The target was the MoaB/Mog domain-containing protein of Staphylococcus intermedius.

Target sequence: MLEKRLPGFGEIFRYLSYKEIGSAALMSRATMGTYRGRIMVSLPGSTGAVRLAMDELLLPELSHLVDTVSPNR

Starting nanobody, numbered sequentially along its chain: QVQLQESGGGLVQPGGSLRLSCAASGSISSDTPMGWYRQAPGKQREQVATITSYYLLIYADSVKGRFTISRDNAKNTVYLQMNSLKPEDTAVYYCNAILRYTRYYREYSWGQGTQVTVSS

Backbone model:
């Protein structure tokens, strides 16, 4: 039932997207939040957007993101 | 070295549901990110859903709330439950696994694809 948004993800994603596609990044939809002990991410479906998010944000920070949703971490 | 086998595609009416399965074999671990991509004729392949670990789920904005990805680690199988299907979901759906991923090197494994057709 708990849902918490992590607005920094979308902000950083659009910044990094801007460096690749310029001002079109304004139209990029990217969100992150928590739900039932899991992190839910929504991205544009393009291969480039997914690679950017995975490379620069999600995989490097995975252990820290897991700690965010774990009760005692 | 890793083989992926999709199943569950087919023809369904708008508003209907399908469940895709992807069984992985070979050298794969429960921590290997797996997911689904799709490609409609004349369009670029797009990400649909990825499960990277127990705690992290990634969806394309266009399917959020309608599709659910899940994983059975004992079977090395990933599922995609597709509800409220629309004609725009018509595509070949490919399972993938990200076997190795660094800033400069990516190693993927892909399945052969399964056709999903949403049509009256």
């Amino acid at each position: 039932m708990l849902e918490k948004r992590l607005p920094g993800f979308g902000e950083i994603f659009r910044y990094l997207s801007y460096k690749e596609i310029g001002s079109a990044a304004l139209m990029s939809r990217a969100t992150m939040g928590t739900y039932r002990g899991r992190i839910m991410v929504s991205l544009p479906g393009s291969t480039g957007a997914v690679r950017l998010a995975m490379d620069e944000l999600l995989l490097p920070e995975l252990s820290h993101l897991v700690d965010t949703v774990s009760p005692n971490r | 070295q890793v083989q992926l086998q999709e199943s569950g595609g087919g023809l369904v009416q708008p508003g209907g549901s399908l469940r895709l399965s992807c069984a992985a074999s070979g050298s794969i671990s429960s921590d290997t990110p797996m997911g689904w991509y799709r490609q409609a004729p004349g369009k670029q392949r797009e990400q649909v859903a990825t499960i990277t670990s127990y705690y992290l789920l990634i969806y394309a904005d266009s399917v959020k709330g309608r599709f659910t990805i899940s994983r059975d680690n004992a079977k090395n199988t990933v599922y995609l439950q597709m509800n409220s299907l629309k004609p725009e979901d018509t595509a070949v759906y490919y399972c993938n696994a990200i076997l190795r991923y660094t800033r400069y090197y990516r190693e993927y494994s892909w399945g052969q694809g399964t056709q999903v057709t949403v049509s009256s």

All structures and binding effects described here were inferred by computation, and none was measured.

## Trial 1: L57W + Y59S

Both edits fell in the binder's CDR2 loop. Leu57 lay against target Arg38 and Met40, and Tyr59 against Met40, while their backbones hydrogen-bonded to the target strand at Ile39, Val41 and Leu43. The pair was predicted to diminish binding. No reliable pose emerged, but a bulkier residue at 57 and a smaller one at 59 may have spoiled the fit around Met40.

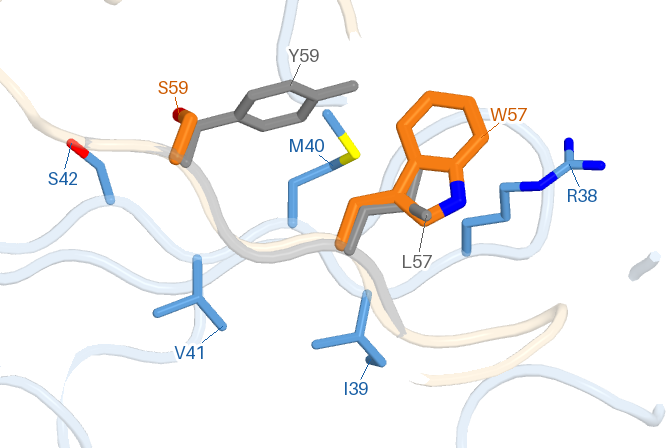
L57W + Y59S beside target Arg38 to Ser42, with old side chains in gray, new ones in orange and target residues in blue. Here and below, any dashes link polar atoms that lie close in one sampled model; the text follows the consensus of the predictions, so the two can differ.

## Trial 2: Y54T + L57N

In CDR2, Tyr54 and Leu57 both rested on target Arg38, with Leu57 also covering Met40. Predicted affinity decreased when they were replaced, and the variant could not be placed with confidence. Small polar side chains plausibly offered less to the methionine and the arginine's aliphatic stem.

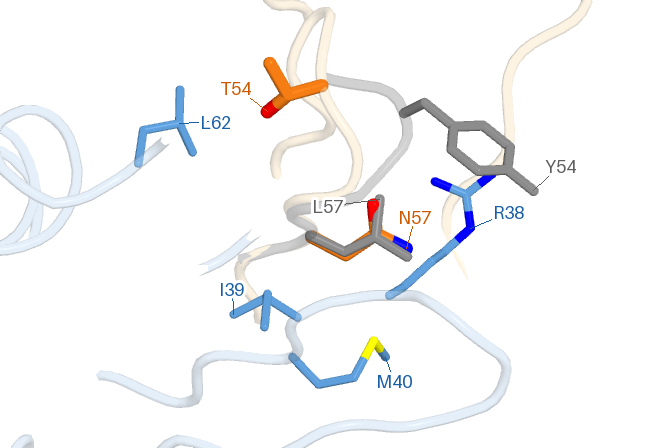
Y54T + L57N near target Arg38, Ile39 and Met40.

## Trial 3: L56F + Y59M

The binder's Leu56 sat against target Ile39 and Leu62, and its Tyr59 against Met40. This variant was expected to be a weaker binder, and its pose was uncertain. Both replacements were hydrophobic, which suggested that shape mattered here as well as nonpolar character.

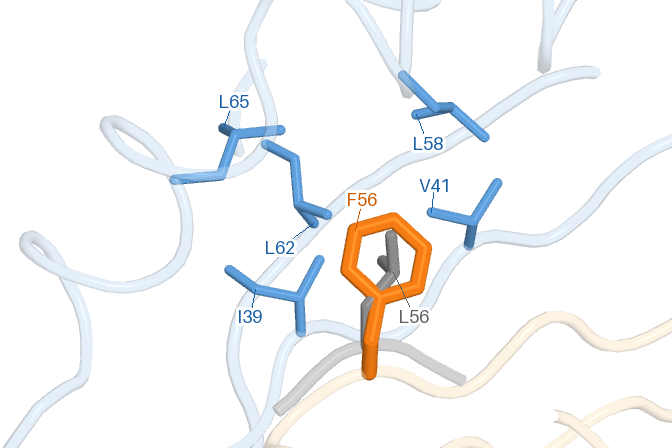
L56F among target Ile39, Val41, Leu58 and Leu62.

## Trial 4: L56R + L57Y

These edits replaced neighboring CDR2 leucines, Leu56 facing target Ile39 and Leu62, and Leu57 facing Arg38 and Met40. The result was a large predicted loss, with no dependable pose. Burying an arginine's charge among aliphatic side chains would be costly, although the larger ring at 57 may have contributed.

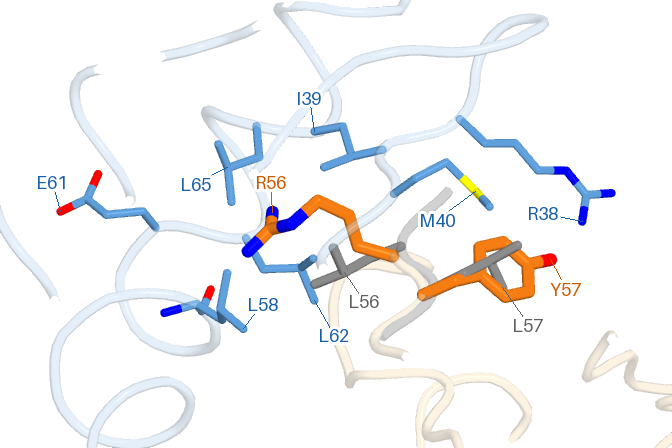
L56R + L57Y, superimposed on the baseline's pose, near target Arg38, Ile39, Met40 and Leu62.

## Trial 5: I58G + I98V

Ile58 of CDR2 nestled against target Val41, Leu43 and Leu58, whereas Ile98 of CDR3 only grazed target Met54. Predicted affinity decreased sharply, and the binder's position was unresolved. Glycine seemed the likelier cause, since it would vacate a hydrophobic site and loosen a backbone that had to pair with the target strand.

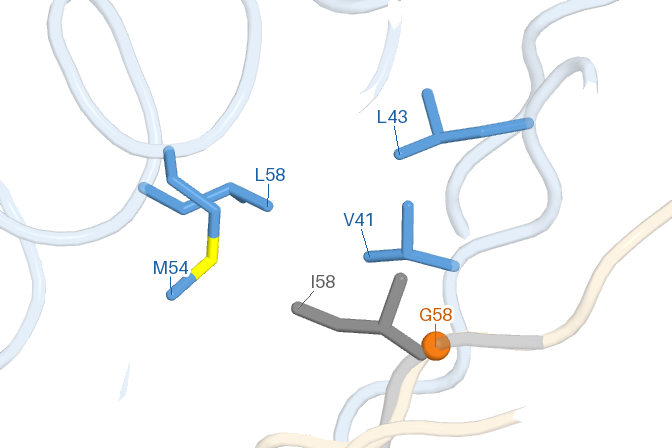
I58G, superimposed on the baseline's pose, with target Val41, Leu43, Met54 and Leu58.

## Trial 6: Y55L + L57W

The binder's Tyr55 touched target Val66 and Val69 and made a backbone hydrogen bond to Ile39, while Leu57 lay over Arg38 and Met40. The edits were predicted to diminish binding greatly, and no trustworthy pose was found. Tryptophan at 57 had now appeared in two losses, hinting at a poor fit, but it was never tested alone.

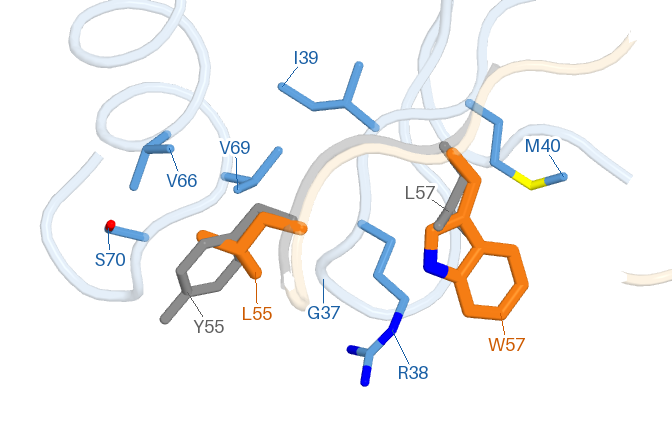
Y55L + L57W near target Arg38, Met40, Val66 and Val69.

## Trial 7: S53Y + R103H

Ser53 in CDR2 brushed target Leu62 and Val66, and Arg103 in CDR3 formed a salt bridge with target Glu56. Replacing them gave a predicted loss and an uncertain pose. Tyrosine may have crowded the nearby target helix; histidine would also be a poor salt-bridge partner, though the worth of that bridge was still unknown.

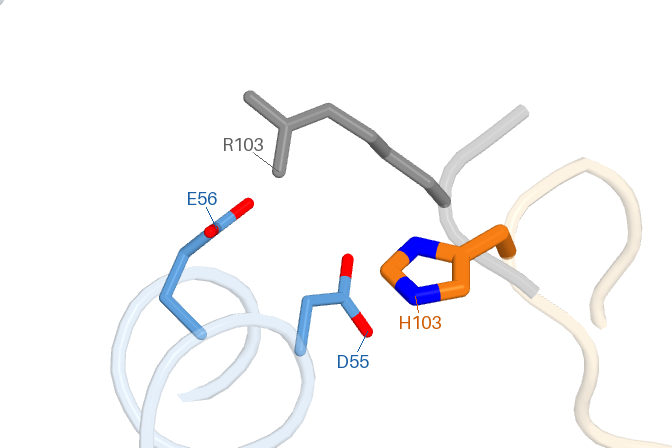
R103H beside target Asp55 and Glu56.

## Trial 8: Y54E + Y55S

Two CDR2 rings were removed: Tyr54, which leaned on target Arg38, and Tyr55, which met Val66 and Val69. Predicted affinity was essentially unchanged, and the baseline was retained. The binder's Glu54 made a backbone hydrogen bond with target Arg38, Ser55 kept the backbone bond to Ile39, and framework Tyr37 gained contact with target Thr47. Neither ring appeared essential, perhaps because these interactions offset the lost packing.

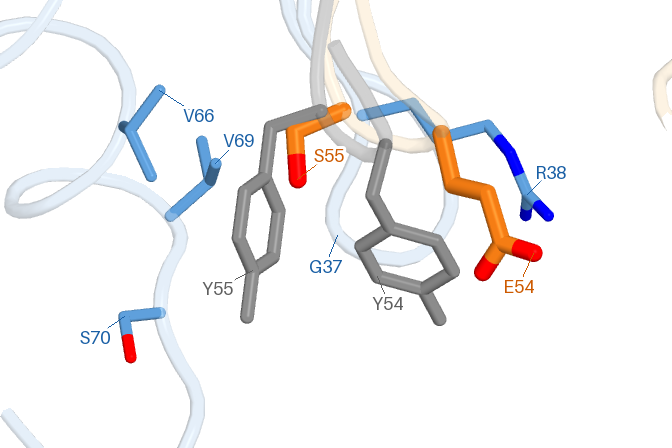
Y54E + Y55S near target Arg38, Val66 and Val69.

## Trial 9: I58H + Y108W

The binder's Ile58 occupied the patch formed by target Val41, Leu43 and Leu58, while Tyr108 in CDR3 had no persistent contact. The variant was expected to be a much weaker binder and had no convincing pose. A flat, polar histidine probably suited this aliphatic patch badly, consistent with the earlier loss involving glycine.

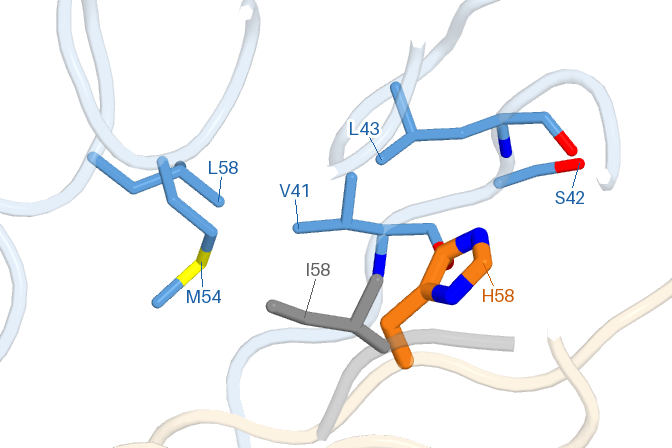
I58H among target Val41, Leu43, Met54 and Leu58.

## Trial 10: R103Y + Y108A

Within CDR3, Arg103 paired with target Glu56, and Tyr108 made no lasting contact. The edits had no appreciable effect on predicted binding and were not kept. Neither new residue engaged the target steadily. The salt bridge thus seemed dispensable, as exposed ion pairs often are, which shifted suspicion for the loss in trial 7 toward S53Y.

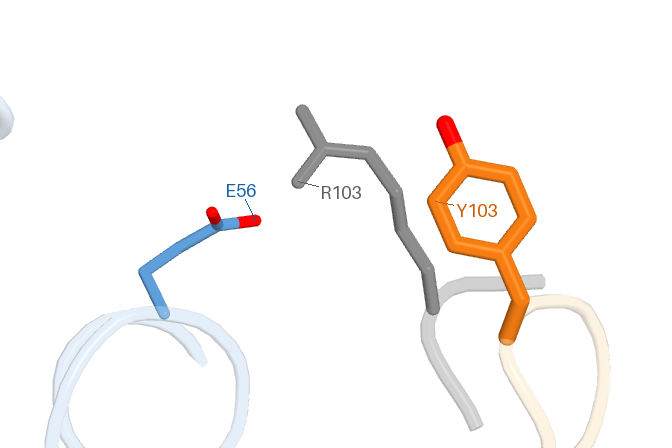
R103Y beside target Glu56.

## Trial 11: T52V + Y55I

In CDR2, Thr52 lay against target Met54, and Tyr55 against Val66 and Val69. Together the edits were predicted to boost binding greatly, and both entered the baseline. Val52 lightly touched target Met54, Leu59 and Leu62, Ile55 preserved the tyrosine's contacts, and the binder's Leu56 now reached target Leu58. Exchanging threonine's hydroxyl for a methyl group may have suited these nonpolar surroundings, but the edits were not separated, and the modest contact changes did not fully explain so large a gain.

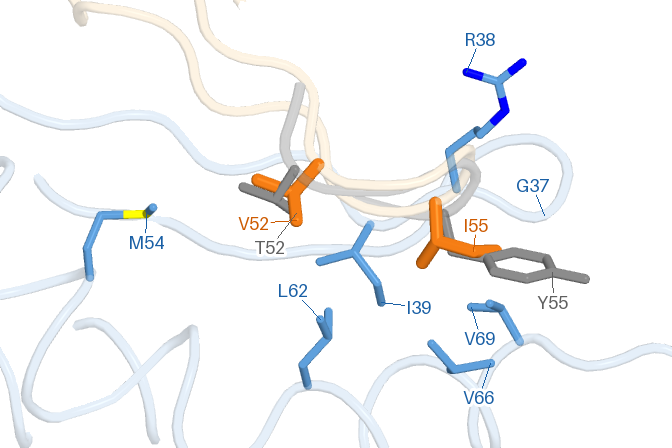
T52V + Y55I with target Ile39, Met54, Leu62, Val66 and Val69.

## Trial 12: I51L + L56S

The binder's Ile51 had no regular contact with the target, whereas Leu56 was now surrounded by target Ile39, Leu58 and Leu62. Predicted affinity decreased steeply, and no pose could be assigned reliably. Serine would leave this hydrophobic site largely empty, a more plausible explanation than the conservative edit at 51.

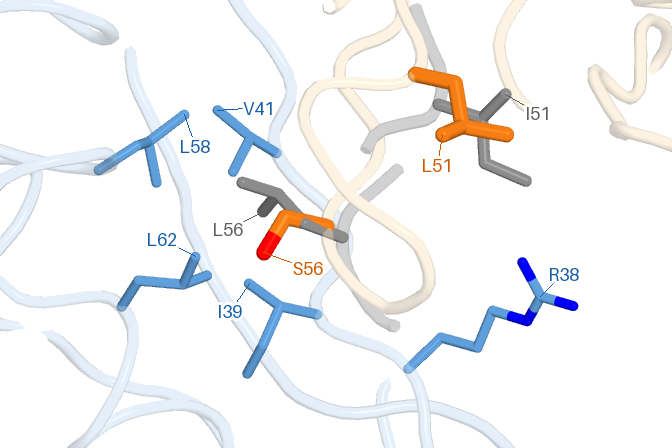
I51L + L56S near target Ile39, Val41, Leu58 and Leu62.

## Trial 13: Y101T + R103G

In CDR3, Tyr101 rested on target Leu59, and Arg103 retained its salt bridge to target Glu56. The variant was expected to bind about as well as the baseline, which stayed in place. Both positions lost their contacts, while the binder's Pro33 came to rest on target Met54. This part of the loop apparently contributed little, or little that could not be offset.

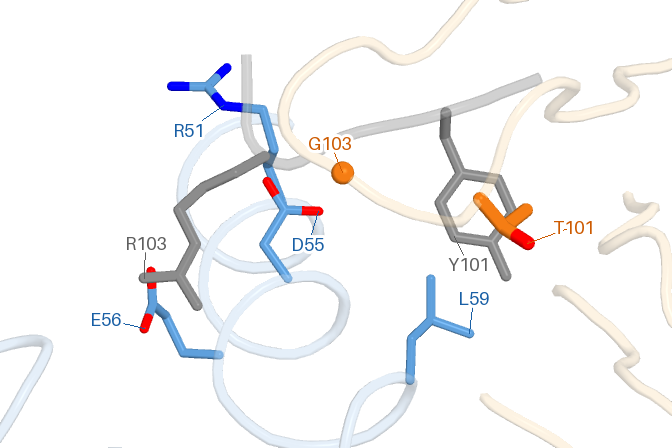
Y101T + R103G near target Asp55, Glu56 and Leu59.

## Trial 14: Y104G + R106Y

Tyr104 of CDR3 made no consistent contact, and Arg106 formed a salt bridge with target Asp55 while lying close to the like-charged Arg51. Predicted affinity increased, and both edits were carried forward. Tyr106 lay against target Arg51 and Asp55 and hydrogen-bonded to the latter, and Gly104 made a backbone hydrogen bond with Arg51. The tyrosine probably relieved repulsion while still satisfying the aspartate, and glycine may have let the loop settle closer.

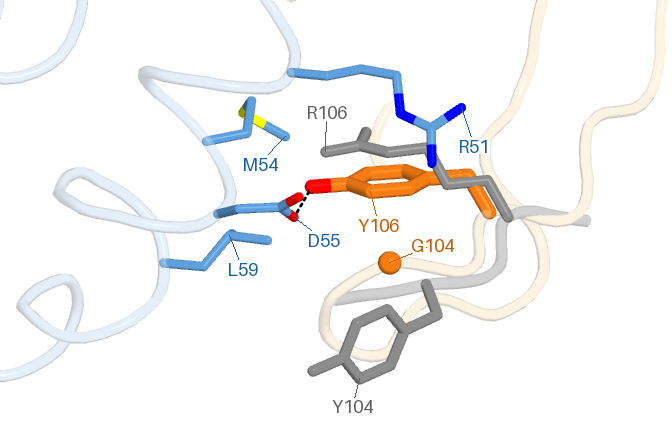
Y104G + R106Y beside target Arg51, Met54 and Asp55.

## Trial 15: Y59V + Y106I

The binder's Tyr59 covered target Met40, and its Tyr106 engaged Arg51 and Asp55. Replacing both rings was predicted to diminish binding. Val59 kept the backbone bonds to target Val41 and Leu43 but touched Ser42 instead of Met40, and Ile106 lost steady contact altogether. Either change could have been responsible, since the shorter aliphatic side chains lacked tyrosine's reach and hydroxyl group.

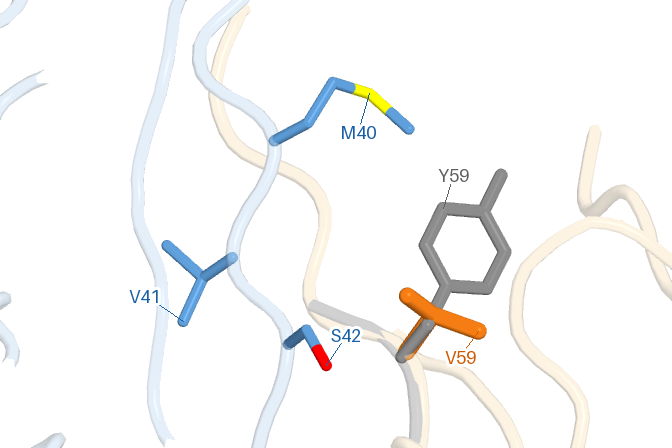
Y59V beside target Met40, Val41 and Ser42.

## Trial 16: R103F + Y106I

In CDR3, Arg103 paired with target Glu56, while Tyr106 touched Arg51 and hydrogen-bonded to Asp55. A large predicted loss followed. Phe103 lay against target Glu56 and Ile106 against Arg51, but the salt bridge and hydrogen bond were gone. Arg103 had been expendable before, so losing Tyr106 seemed the stronger explanation, perhaps compounded by leaving both acidic residues without these polar partners.

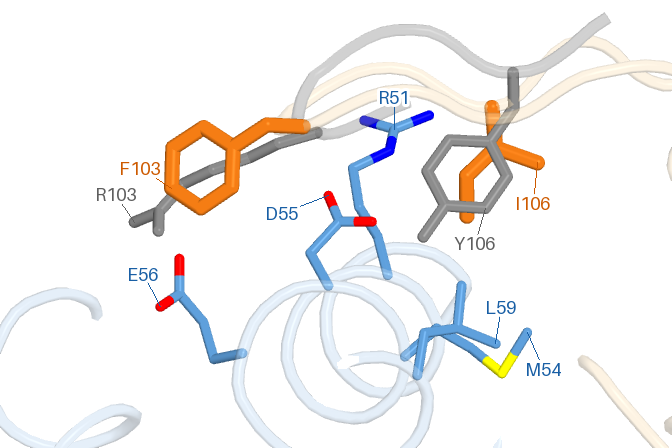
R103F + Y106I near target Arg51, Asp55 and Glu56.

## Trial 17: Y54F + L56Y

The binder's Tyr54 made a backbone hydrogen bond with target Arg38, and Leu56 fitted among target Ile39, Leu58 and Leu62. The variant was expected to be a far weaker binder, and its pose was undetermined. Phenylalanine could in principle preserve a backbone bond, so the more likely problem was a rigid, hydroxyl-bearing ring in the leucine's site.

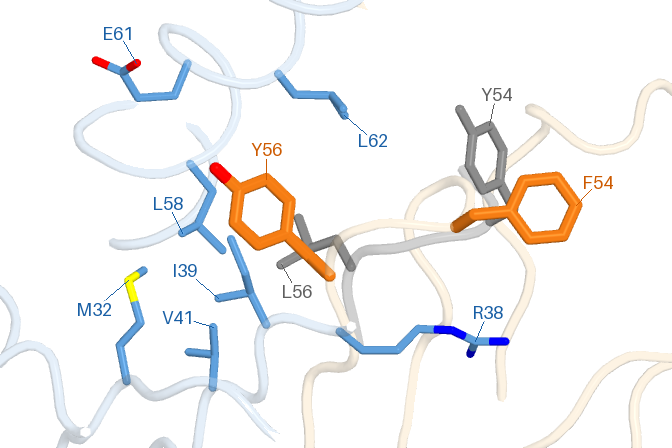
Y54F + L56Y near target Arg38, Ile39, Leu58 and Leu62.

## Trial 18: S53T + I55Y

In CDR2, Ser53 now had no stable contact, while Ile55 touched target Val66 and bonded through its backbone to Ile39. The pair, which restored the original Tyr55, gave a predicted gain and joined the baseline. Thr53 grazed target Leu62, and Tyr55 kept the isoleucine's contacts. Further packing appeared between binder Tyr54 and target Arg38, binder Arg103 and target Asp55, and binder Tyr106 and target Met54. The benefit may therefore have come from a closer overall fit, with neither edit separately creditable.

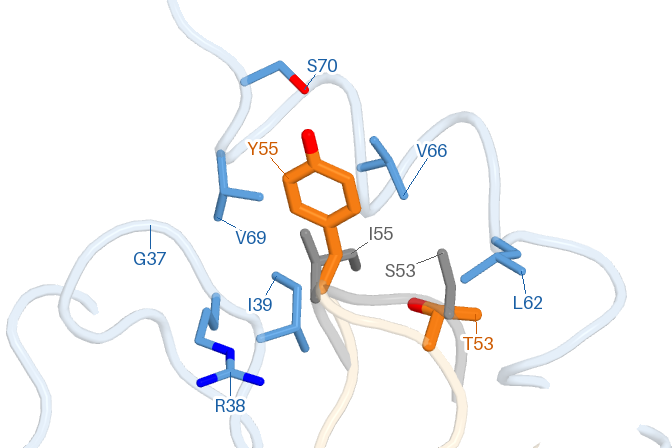
S53T + I55Y near target Ile39, Leu62 and Val66.

## Trial 19: Y54D + Y101V

Tyr54 of CDR2 both lay against target Arg38 and made a backbone hydrogen bond with it, and Tyr101 of CDR3 touched target Leu59. Predicted affinity decreased. The binder's Asp54 kept only the hydrogen bond and Val101 lost contact, although binder Tyr37 and Thr53 settled against target Thr47 and Leu62, respectively. Each tyrosine had earlier been replaced without a net predicted cost, so the loss may have reflected their joint removal or the altered baseline.

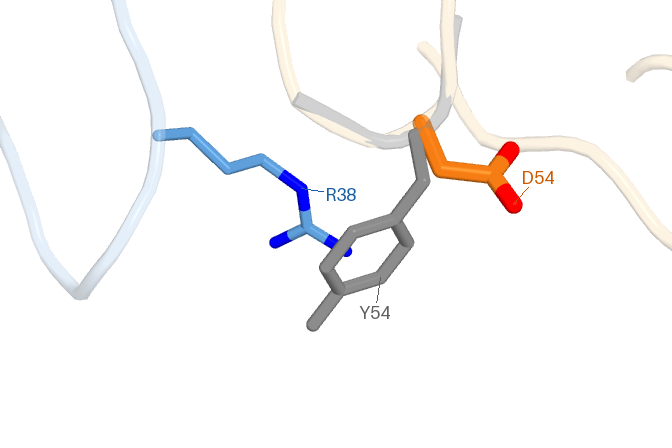
Y54D beside target Arg38.

## The resulting design and the target's preferences

The best design was that of trial 18, which carried T52V + S53T + Y104G + R106Y relative to the start. It was expected to be a much stronger binder than the starting nanobody, and its interface was modelled with confidence.

Final sequence: QVQLQESGGGLVQPGGSLRLSCAASGSISSDTPMGWYRQAPGKQREQVATIVTYYLLIYADSVKGRFTISRDNAKNTVYLQMNSLKPEDTAVYYCNAILRYTRGYYEYSWGQGTQVTVSS

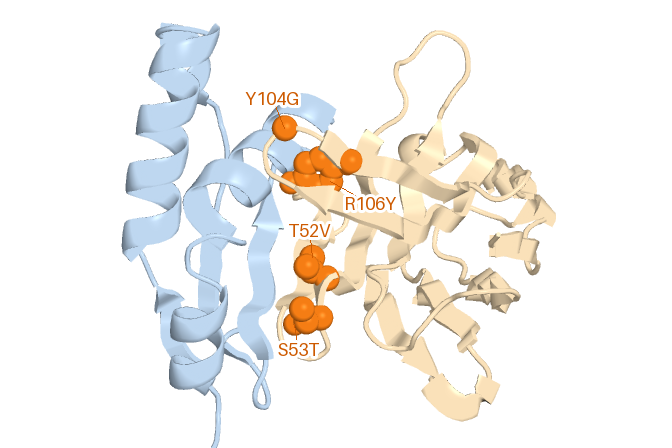
The final complex, with the target in pale blue, the binder in pale orange and side chains that differ from the start as orange spheres.

The predictions favored an interface built on backbone pairing between the binder's residues 55 to 61 and the target strand from Ile39 to Leu43. On one face of this pairing, the binder's Leu56 and Ile58 supplied branched aliphatic side chains to target Ile39, Val41, Leu43, Leu58 and Leu62. On the other, its Leu57 and Tyr59 covered target Met40. Every variant altering binder positions 56 to 59 lost predicted affinity, although each carried two edits. Framework Gln47, bonded to target Gly45, and Asp61, paired with target Arg29, extended the interface but were never varied.

Around this core, the predictions favored small branched residues at binder positions 52 and 53, valine near target Met54 and threonine near Leu62. They also favored tyrosine at 106, accompanied by glycine at 104, where a neutral ring with a hydroxyl could meet both target Arg51 and Asp55. Binder positions 54, 55, 101, 103 and 108 were more tolerant, though the best design kept their original residues. The changes to avoid, on these predictions, were charged, polar, aromatic or very small residues at 56 and 58, larger or polar ones at 57, loss of the ring at 59 or 106, and probably a bulky side chain at 53.